The target is an Asp23/Gls24 family envelope stress response protein from bacteria.

Target sequence: MNDTIAGNLHVANDVLADMVGNAALECYGVVGMAAPNAADGIAKILPASRLRRGVVVTTTEVGVHVELYVVIEYGTNINTVSQNLVDQVTFALSEYARVPLDGVEVHVQGVKVRK

Starting minibinder sequence: EIKREIKGGKFIVSITVDSDEETNRLLRNIYDLIEEAAKLVKGKDVSKLDFIIFDKKSGRPYYFYFEPN

Modelled complex:
């Protein structure tokens, strides 16, 4: 859209988490989101209603810091998928909420074969 | 499915949608919603634009607000 209206937009962190989670699911190689506390390497893909549990949003002095917990498709390059995720999340936050981004961390919780 | 009211110096816009797809579409266009609301309250004593999106499928509310300069 346009950037003509001046003011301050305030988006609840759980809304930001859902926005980021949905954007992450659009990335090639991402099978789904997973909870950060699935520590045993057994990652359960989160249903659509719980996507924000795979995204941790923290407000810092610089801006917003985002941690993504994802399951990726077997056979994709983890580094490439991770960089695409960083790029996509950065774009979504800039475009949708226009908030400063402190950083994006990508945590690959598992790998899954998709037919 | 859109409800609008002015209350206590706020313009409150409540939008109810049936699917995650429609919720995502609205969230991708937040500034369009803000600009439409700002035009409707131009010249009125409103200092804050409150937005609530209710996704009936998930049962989740999505809240954001905008304070014009």
């Amino acid at each position: 859209m346009n950037d003509t209206i001046a003011g301050n937009l305030h988006v609840a962190n759980d809304v930001l988490a859902d926005m980021v989670g949905n954007a992450a699911l659009e990335c090639y190689g991402v099978v789904g989101m997973a909870a950060p506390n699935a520590a045993d390497g057994i990652a359960k893909i989160l249903p659509a209603s719980r996507l924000r549990r795979g995204v941790v949003v923290t407000t810092t002095e610089v801006g917003v810091h985002v941690e993504l917990y994802v399951v990726i498709e077997y056979g994709t390059n983890i580094n490439t998928v991770s960089q695409n995720l960083v790029d996509q999340v950065t774009f979504a936050l800039s475009e949708y909420a226009r908030v400063p981004l402190d950083g994006v961390e990508v945590h690959v919780q598992g790998v899954k074969v998709r037919k | 499915e859109i409800k609008r009211e002015i209350k206590g110096g706020k313009f409150i816009v409540s939008i109810t949608v049936d699917s995650d797809e429609e919720t995502n579409r609205l969230l991708r266009n937040i500034y369009d919603l803000i600009e439409e609301a700002a035009k409707l309250v131009k010249g009125k004593d409103v200092s804050k634009l409150d937005f609530i999106i209710f996704d009936k499928k998930s049962g989740r509310p999505y809240y954001f607000y905008f304070e014009p300069n």

Nothing here was measured; the structures and outcomes are all computed predictions.

The first design combined D32E and I34Y in the binder's helix with F66W and E67Q in its fourth strand. D32 had no stable target contact, I34 grazed target I5 and L9, F66 lay along target I5 through L9, and E67 hydrogen-bonded to target N8 and H10. Against the starting design, this set likely lost heavily on binding. No reliable binding arrangement emerged, so crowding by the larger rings is only a guess. The starting design was kept.

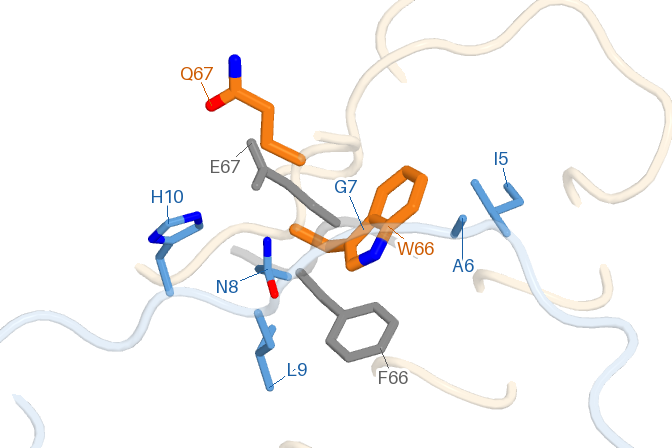
F66W and E67Q beside target I5 through H10, with old side chains gray, new ones orange and target residues blue. Here and below, any dashes link polar atoms that lie close in one sampled model; some don't hold up in repeat predictions, and the text doesn't count them.

Next came S14N in the second strand, Y31F and D32V in the helix, and Y62D in the fourth strand. Of the old residues, only Y31 and Y62 steadily engaged the target, the former at L9 and R98, the latter at V15 and D18. Predicted affinity stayed about the same, and the mutations were set aside. F31 added contacts with target Y96 and A97. D62 formed a salt bridge with target R52, but traded a hydrogen bond to target D18 for a close approach of like charges. Gains and losses may have cancelled.

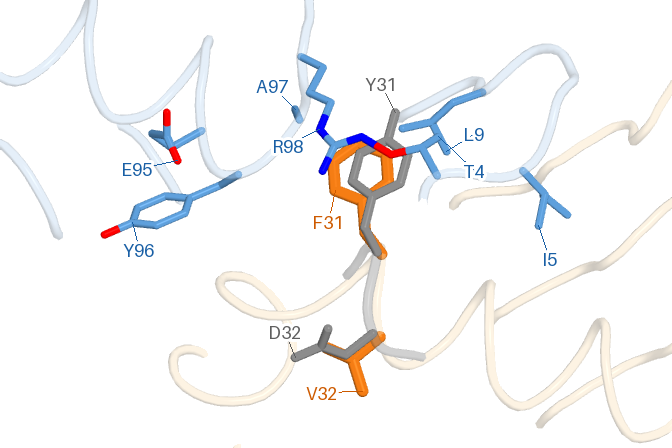
Y31F and D32V near target L9, Y96, A97 and R98.

Y62D was tried again with N24M and R28K in the helix and R60L in the fourth strand. N24 had grazed target N22, R28 had rested on target Y96, and R60 had hydrogen-bonded to the target's S49 backbone while sitting near its positively charged R52. The variant's predicted grip was tighter, and it became the best design so far. M24 lay against target D18 and N22, while K28 added a hydrogen bond to target N22 and a salt bridge to target E26. L60 met target R50 and R52, and D62 again paired with R52. Replacing repulsion with attraction around that arginine plausibly helped, though no mutation was tested alone.

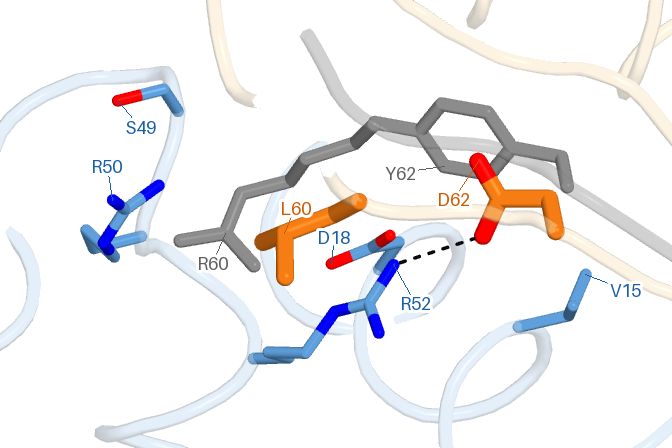
Y62D and R60L with target V15, D18, S49, R50 and R52.

The next design added Y31F, third-strand D55N, and P68L and N69Q at the binder's C-terminal end. Y31 had contacted target T4, L9 and R98, and D55 had no regular partner. P68 had brushed target A6 and G7, and N69 had touched A6 and bonded to its backbone. With these mutations, the binder was predicted to bind far more tightly, and all were carried forward. F31 sat against target L9, A97 and R98, L68 made only glancing contact, and Q69 kept the backbone bond. Binder S58 gained a backbone hydrogen bond to target R50. Phenylalanine may suit the nonpolar surface of target L9 and A97, but Y31F had also appeared in a tie, so the credit is uncertain.

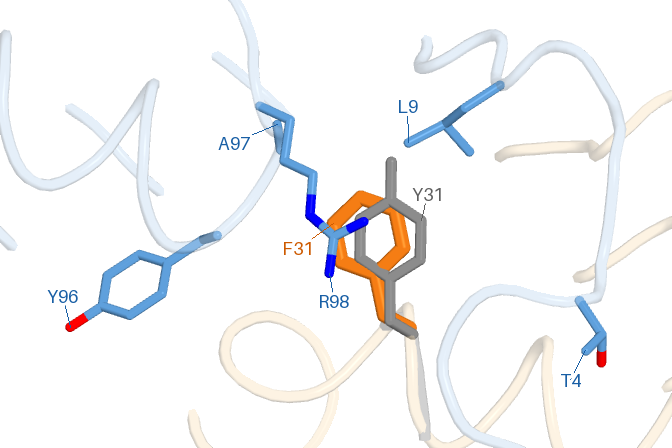
Y31F among target T4, L9, Y96, A97 and R98.

L27F in the helix was then combined with D62T, Y63E and F64G in the fourth strand. L27 had touched target V15, D62 had paired with target R52, Y63 had shared a backbone bond with target A12, and F64 had covered target V11. These mutations likely disfavored complex formation strongly and were dropped. The binder could not be placed reliably. Glycine removes a side chain and tends to destabilize strands, which is one possible cause.

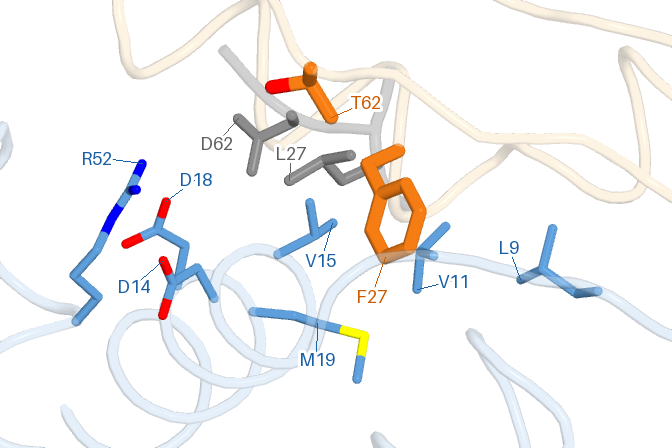
L27F and D62T near target V11, V15, D18, M19 and R52.

K7V, D50P, P61V and D62N all fell in the binder's strands. K7 and D50 had no lasting target contacts, while P61's backbone and D62's charge both engaged target R52. This variant was predicted to be a much weaker binder than the best design so far and was discarded. Both links to R52 vanished, as did the contacts of binder S58 and L60 with target R50. Releasing these arginines probably hurt, and the new proline may have disturbed the third strand.

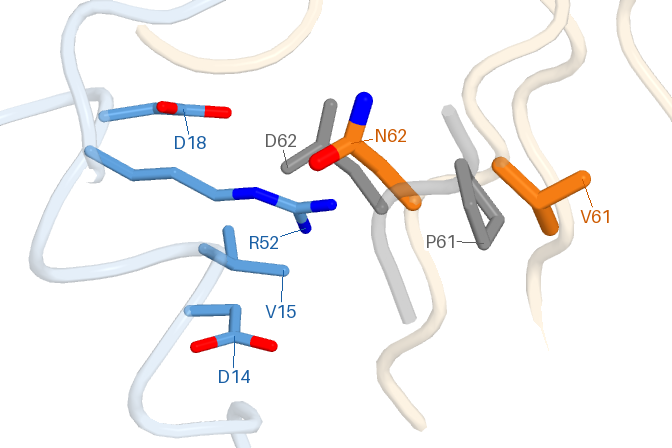
D62N and P61V with target D14, V15, D18 and R52.

Another design carried M24R, L27I, S58Y and L60Y. In the helix, M24 had met target D18 and N22, and L27 target V15. Loop residue S58 and nearby L60 had together engaged target S49, R50 and R52. Against the best design so far, the set likely lost by a wide margin on binding and was not kept. R24 lost target D18, I27 shifted to target D18 and M19, and neither tyrosine retained target R50. Bulky rings may fit poorly against this part of the target.

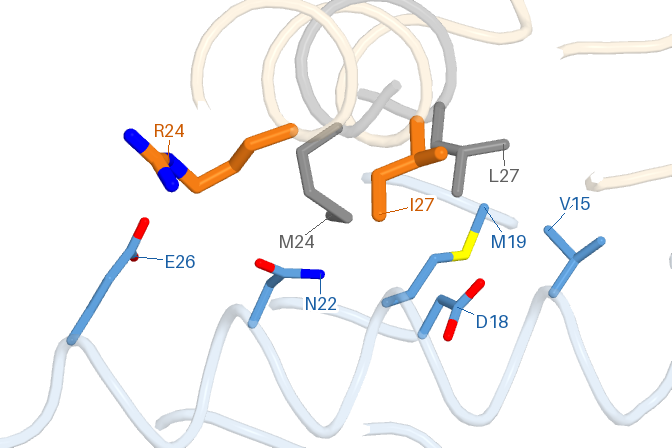
L27I and M24R beside target V15, D18, M19, N22 and E26.

E1G in the first strand came with K48R and I52F in the third and P61E in the fourth. Among these binder residues, only P61 had a steady contact, its backbone bond to target R52. Predicted affinity improved, making this the best design so far. E61 kept that bond, the other new residues made no stable target contact, and binder F64 regained target L9. The contacts do not readily explain the gain, though replacing a proline might have steadied the strand.

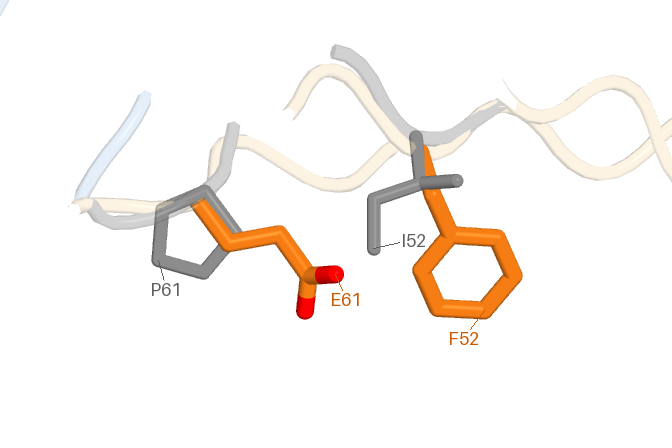
P61E and I52F, with no target residue close enough to be drawn.

I30V in the helix was next joined to F64I, F66W and E67K in the fourth strand. I30, F64 and F66 had all touched target L9, with F66 extending to target I5, and E67 had hydrogen-bonded to target H10. The modelled grip was far looser, so the mutations were dropped. I64 left target L9, W66 left target I5, and K67 lost the H10 hydrogen bond while keeping its backbone pairing with target N8. The original phenylalanines may better match this extended target segment.

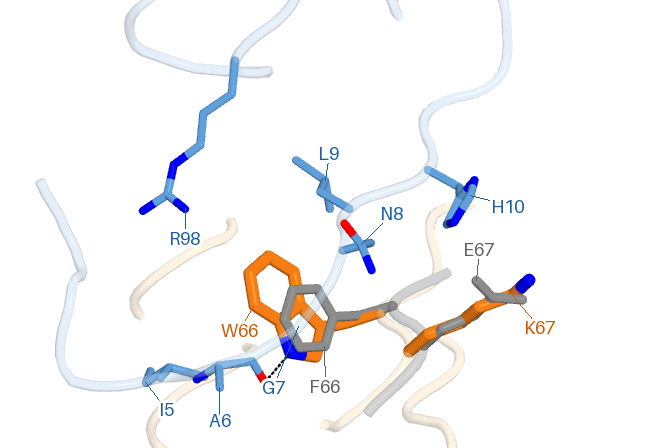
F66W and E67K with target I5 through H10 and R98.

E21K in the helix was tested with F52Y, D62N and Q69N. Binder E21 and F52 had no persistent target partners, D62 had its salt bridge to target R52, and Q69 had a backbone bond to target A6. With these changes, the binder was expected to bind more loosely, and they were not adopted. N62 made a hydrogen bond to R52 in place of the salt bridge, N69 lost the backbone bond, and binder L60 left target R50 and R52. A neutral amide probably holds arginine less well than a carboxylate does.

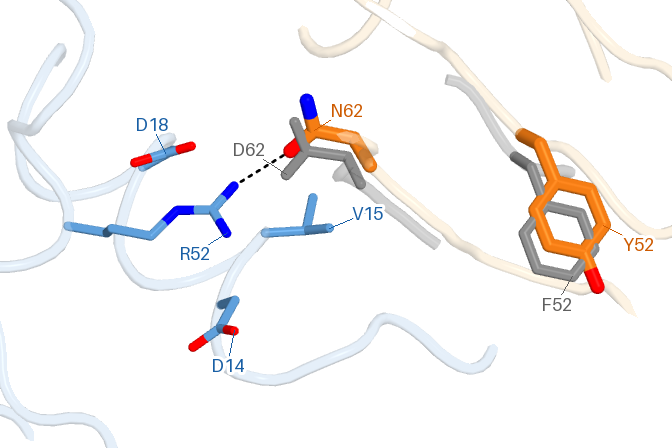
D62N and F52Y with target D14, V15, D18 and R52.

The helix mutations D20A, L27V and F31N were then combined with F64L. D20 had touched target S49, and L27 target V15. F31 and F64 had shared target L9, with F31 also reaching target A97 and R98. The set likely disfavored complex formation greatly and was rejected. N31 only brushed R98, L64 held only target V11, and A20 lost S49, although V27 added target M19. Losing the aromatic cover over L9 is a plausible cause.

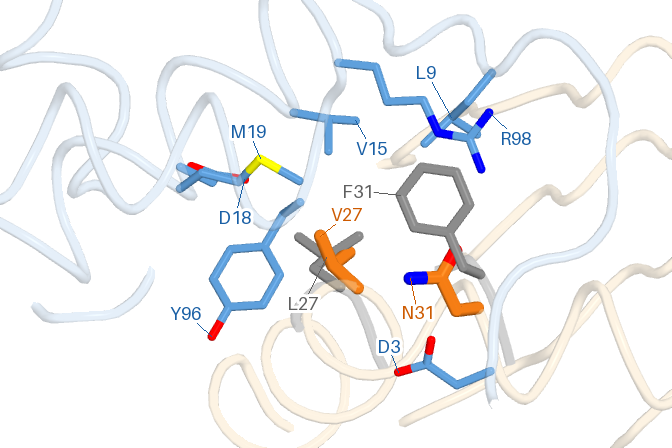
F31N and L27V near target L9, V15, M19, Y96 and R98.

D20L and F31R in the helix came with D62I and E67D in the fourth strand. The old residues' target partners had included S49, L9, R52 and H10, respectively. The variant was computed to be a far weaker binder and was left behind. L20 moved to target A48 and D67 kept its hydrogen bonds, but I62 could form no salt bridge. R31 gave up its packing and brought a positive charge near target R98, so repulsion probably compounded the losses.

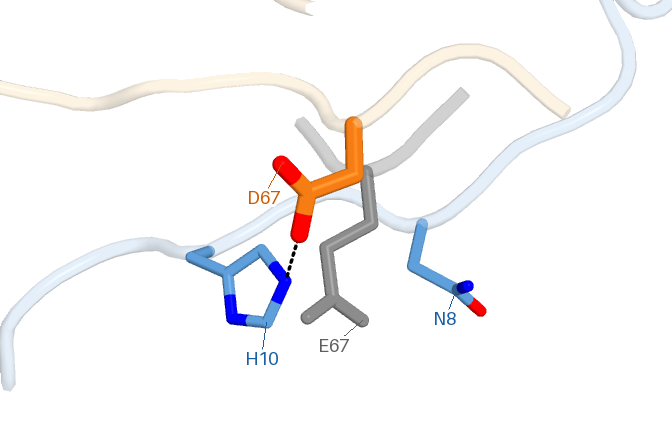
E67D beside target N8 and H10.

The following design combined L27M, F31R, D62R and F66M. L27 and D62 had shared target V15, F31 and F66 had shared target L9, and D62 had also paired with target R52. Against the best design so far, it likely lost badly on binding and was discarded. No dependable arrangement was found, leaving the new contacts unknown. The added arginines may have been repelled by target R98 and R52.

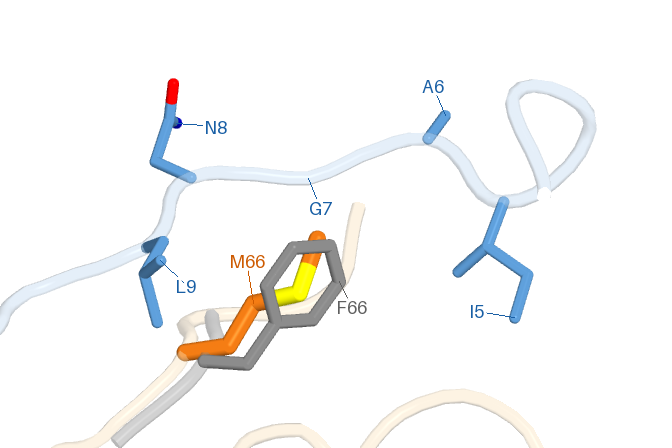
F66M with target I5 through L9, the variant laid onto the earlier design's pose.

M24T, L27V and D32W in the helix were tried with Y63F in the fourth strand. M24 had lain on target D18 and N22, L27 on target V15, and Y63 had bonded to the target's A12 backbone; D32 had no steady partner. Predicted affinity fell sharply, and none was retained. T24 only grazed N22, and binder K28 lost its hydrogen bond there. V27 kept V15, F63 kept the backbone bond, and W32 found no partner. Short, β-branched residues may have reduced both the helix's reach and its stability.

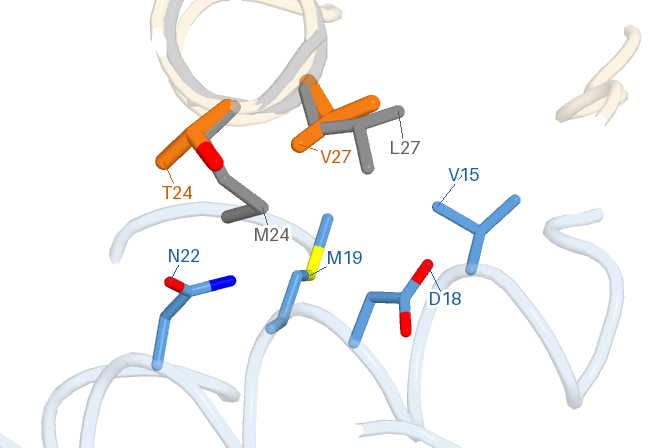
L27V and M24T with target V15, D18, M19 and N22.

I30R and F31A in the helix accompanied S58T in the loop and nearby L60F. I30 and F31 had both rested on target L9, while S58 and L60 had both engaged target R50. The predicted grip was much looser, and the design was dropped. R30 gained a hydrogen bond to the target's Y96 backbone, but A31 made no stable contact, and neither T58 nor F60 held R50. Binder K28 also lost its salt bridge to target E26. The new bond apparently could not offset these losses.

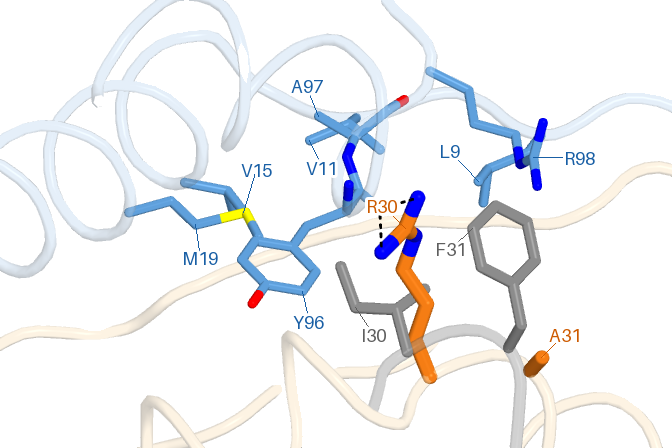
I30R and F31A among target L9, M19, Y96, A97 and R98.

D20V and F31W in the helix were combined with L60P and F64L in the fourth strand. D20 had met target S49, L60 target R50 and R52, and both phenylalanines target L9. Once mutated, the binder was predicted to bind far more loosely, and the changes were not kept. W31 retained L9 and bonded to the target's Y96 backbone, and V20 added target A48. However, L64 and binder I30 lost L9, P60 lost R50, and binder S58 and E61 lost their backbone bonds to the target arginines. Proline may have distorted the strand, so tryptophan cannot be singled out.

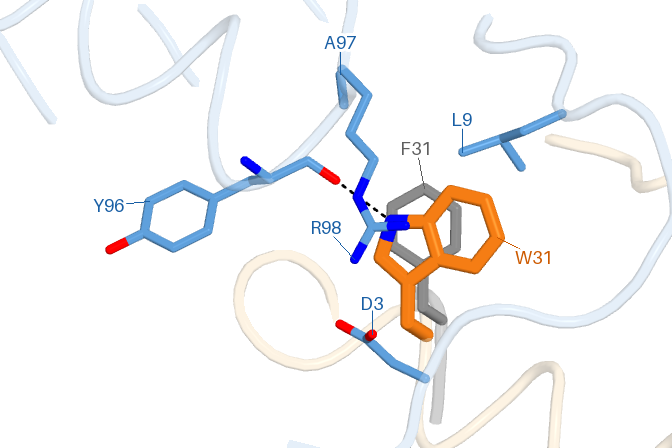
F31W near target D3, L9, Y96, A97 and R98.

The best design overall carried E1G, N24M, R28K, Y31F, K48R, I52F, D55N, R60L, P61E, Y62D, P68L and N69Q. It was predicted to bind far better than the start, with a confidently modelled interface.

Final sequence: GIKREIKGGKFIVSITVDSDEETMRLLKNIFDLIEEAAKLVKGKDVSRLDFFIFNKKSGLEDYFYFELQ

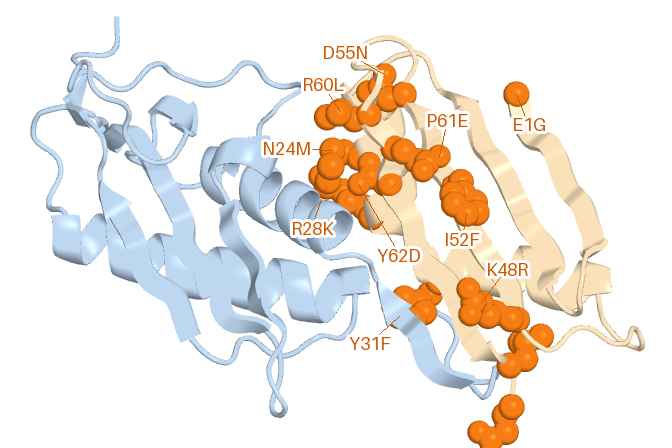
The final complex, with the target pale blue, the binder pale orange and side chains that differ from the start as orange spheres.

The predictions favor a binder whose positions 63, 65, 67 and 69 pair backbone to backbone with target A12, H10, N8 and A6, with E67 also hydrogen-bonding to H10. They favor nonpolar cover over target L9, supplied here by I30 and phenylalanines at 31, 64 and 66. Along the helix, they favor a long side chain such as M24 against target D18 and N22, L27 against target V15, and K28 reaching target N22 and E26. Near target R50 and R52, they favor a small S58, an aliphatic L60 and a negative D62, despite the nearby target D18.

Because mutations came in groups, these preferences remain inferences. With that caution, the predictions argue against positive charges at binder positions 31 and 62, replacing the interface phenylalanines, β-branched residues at 24 and 27, rings at 60, and new glycines or prolines within the pairing strand.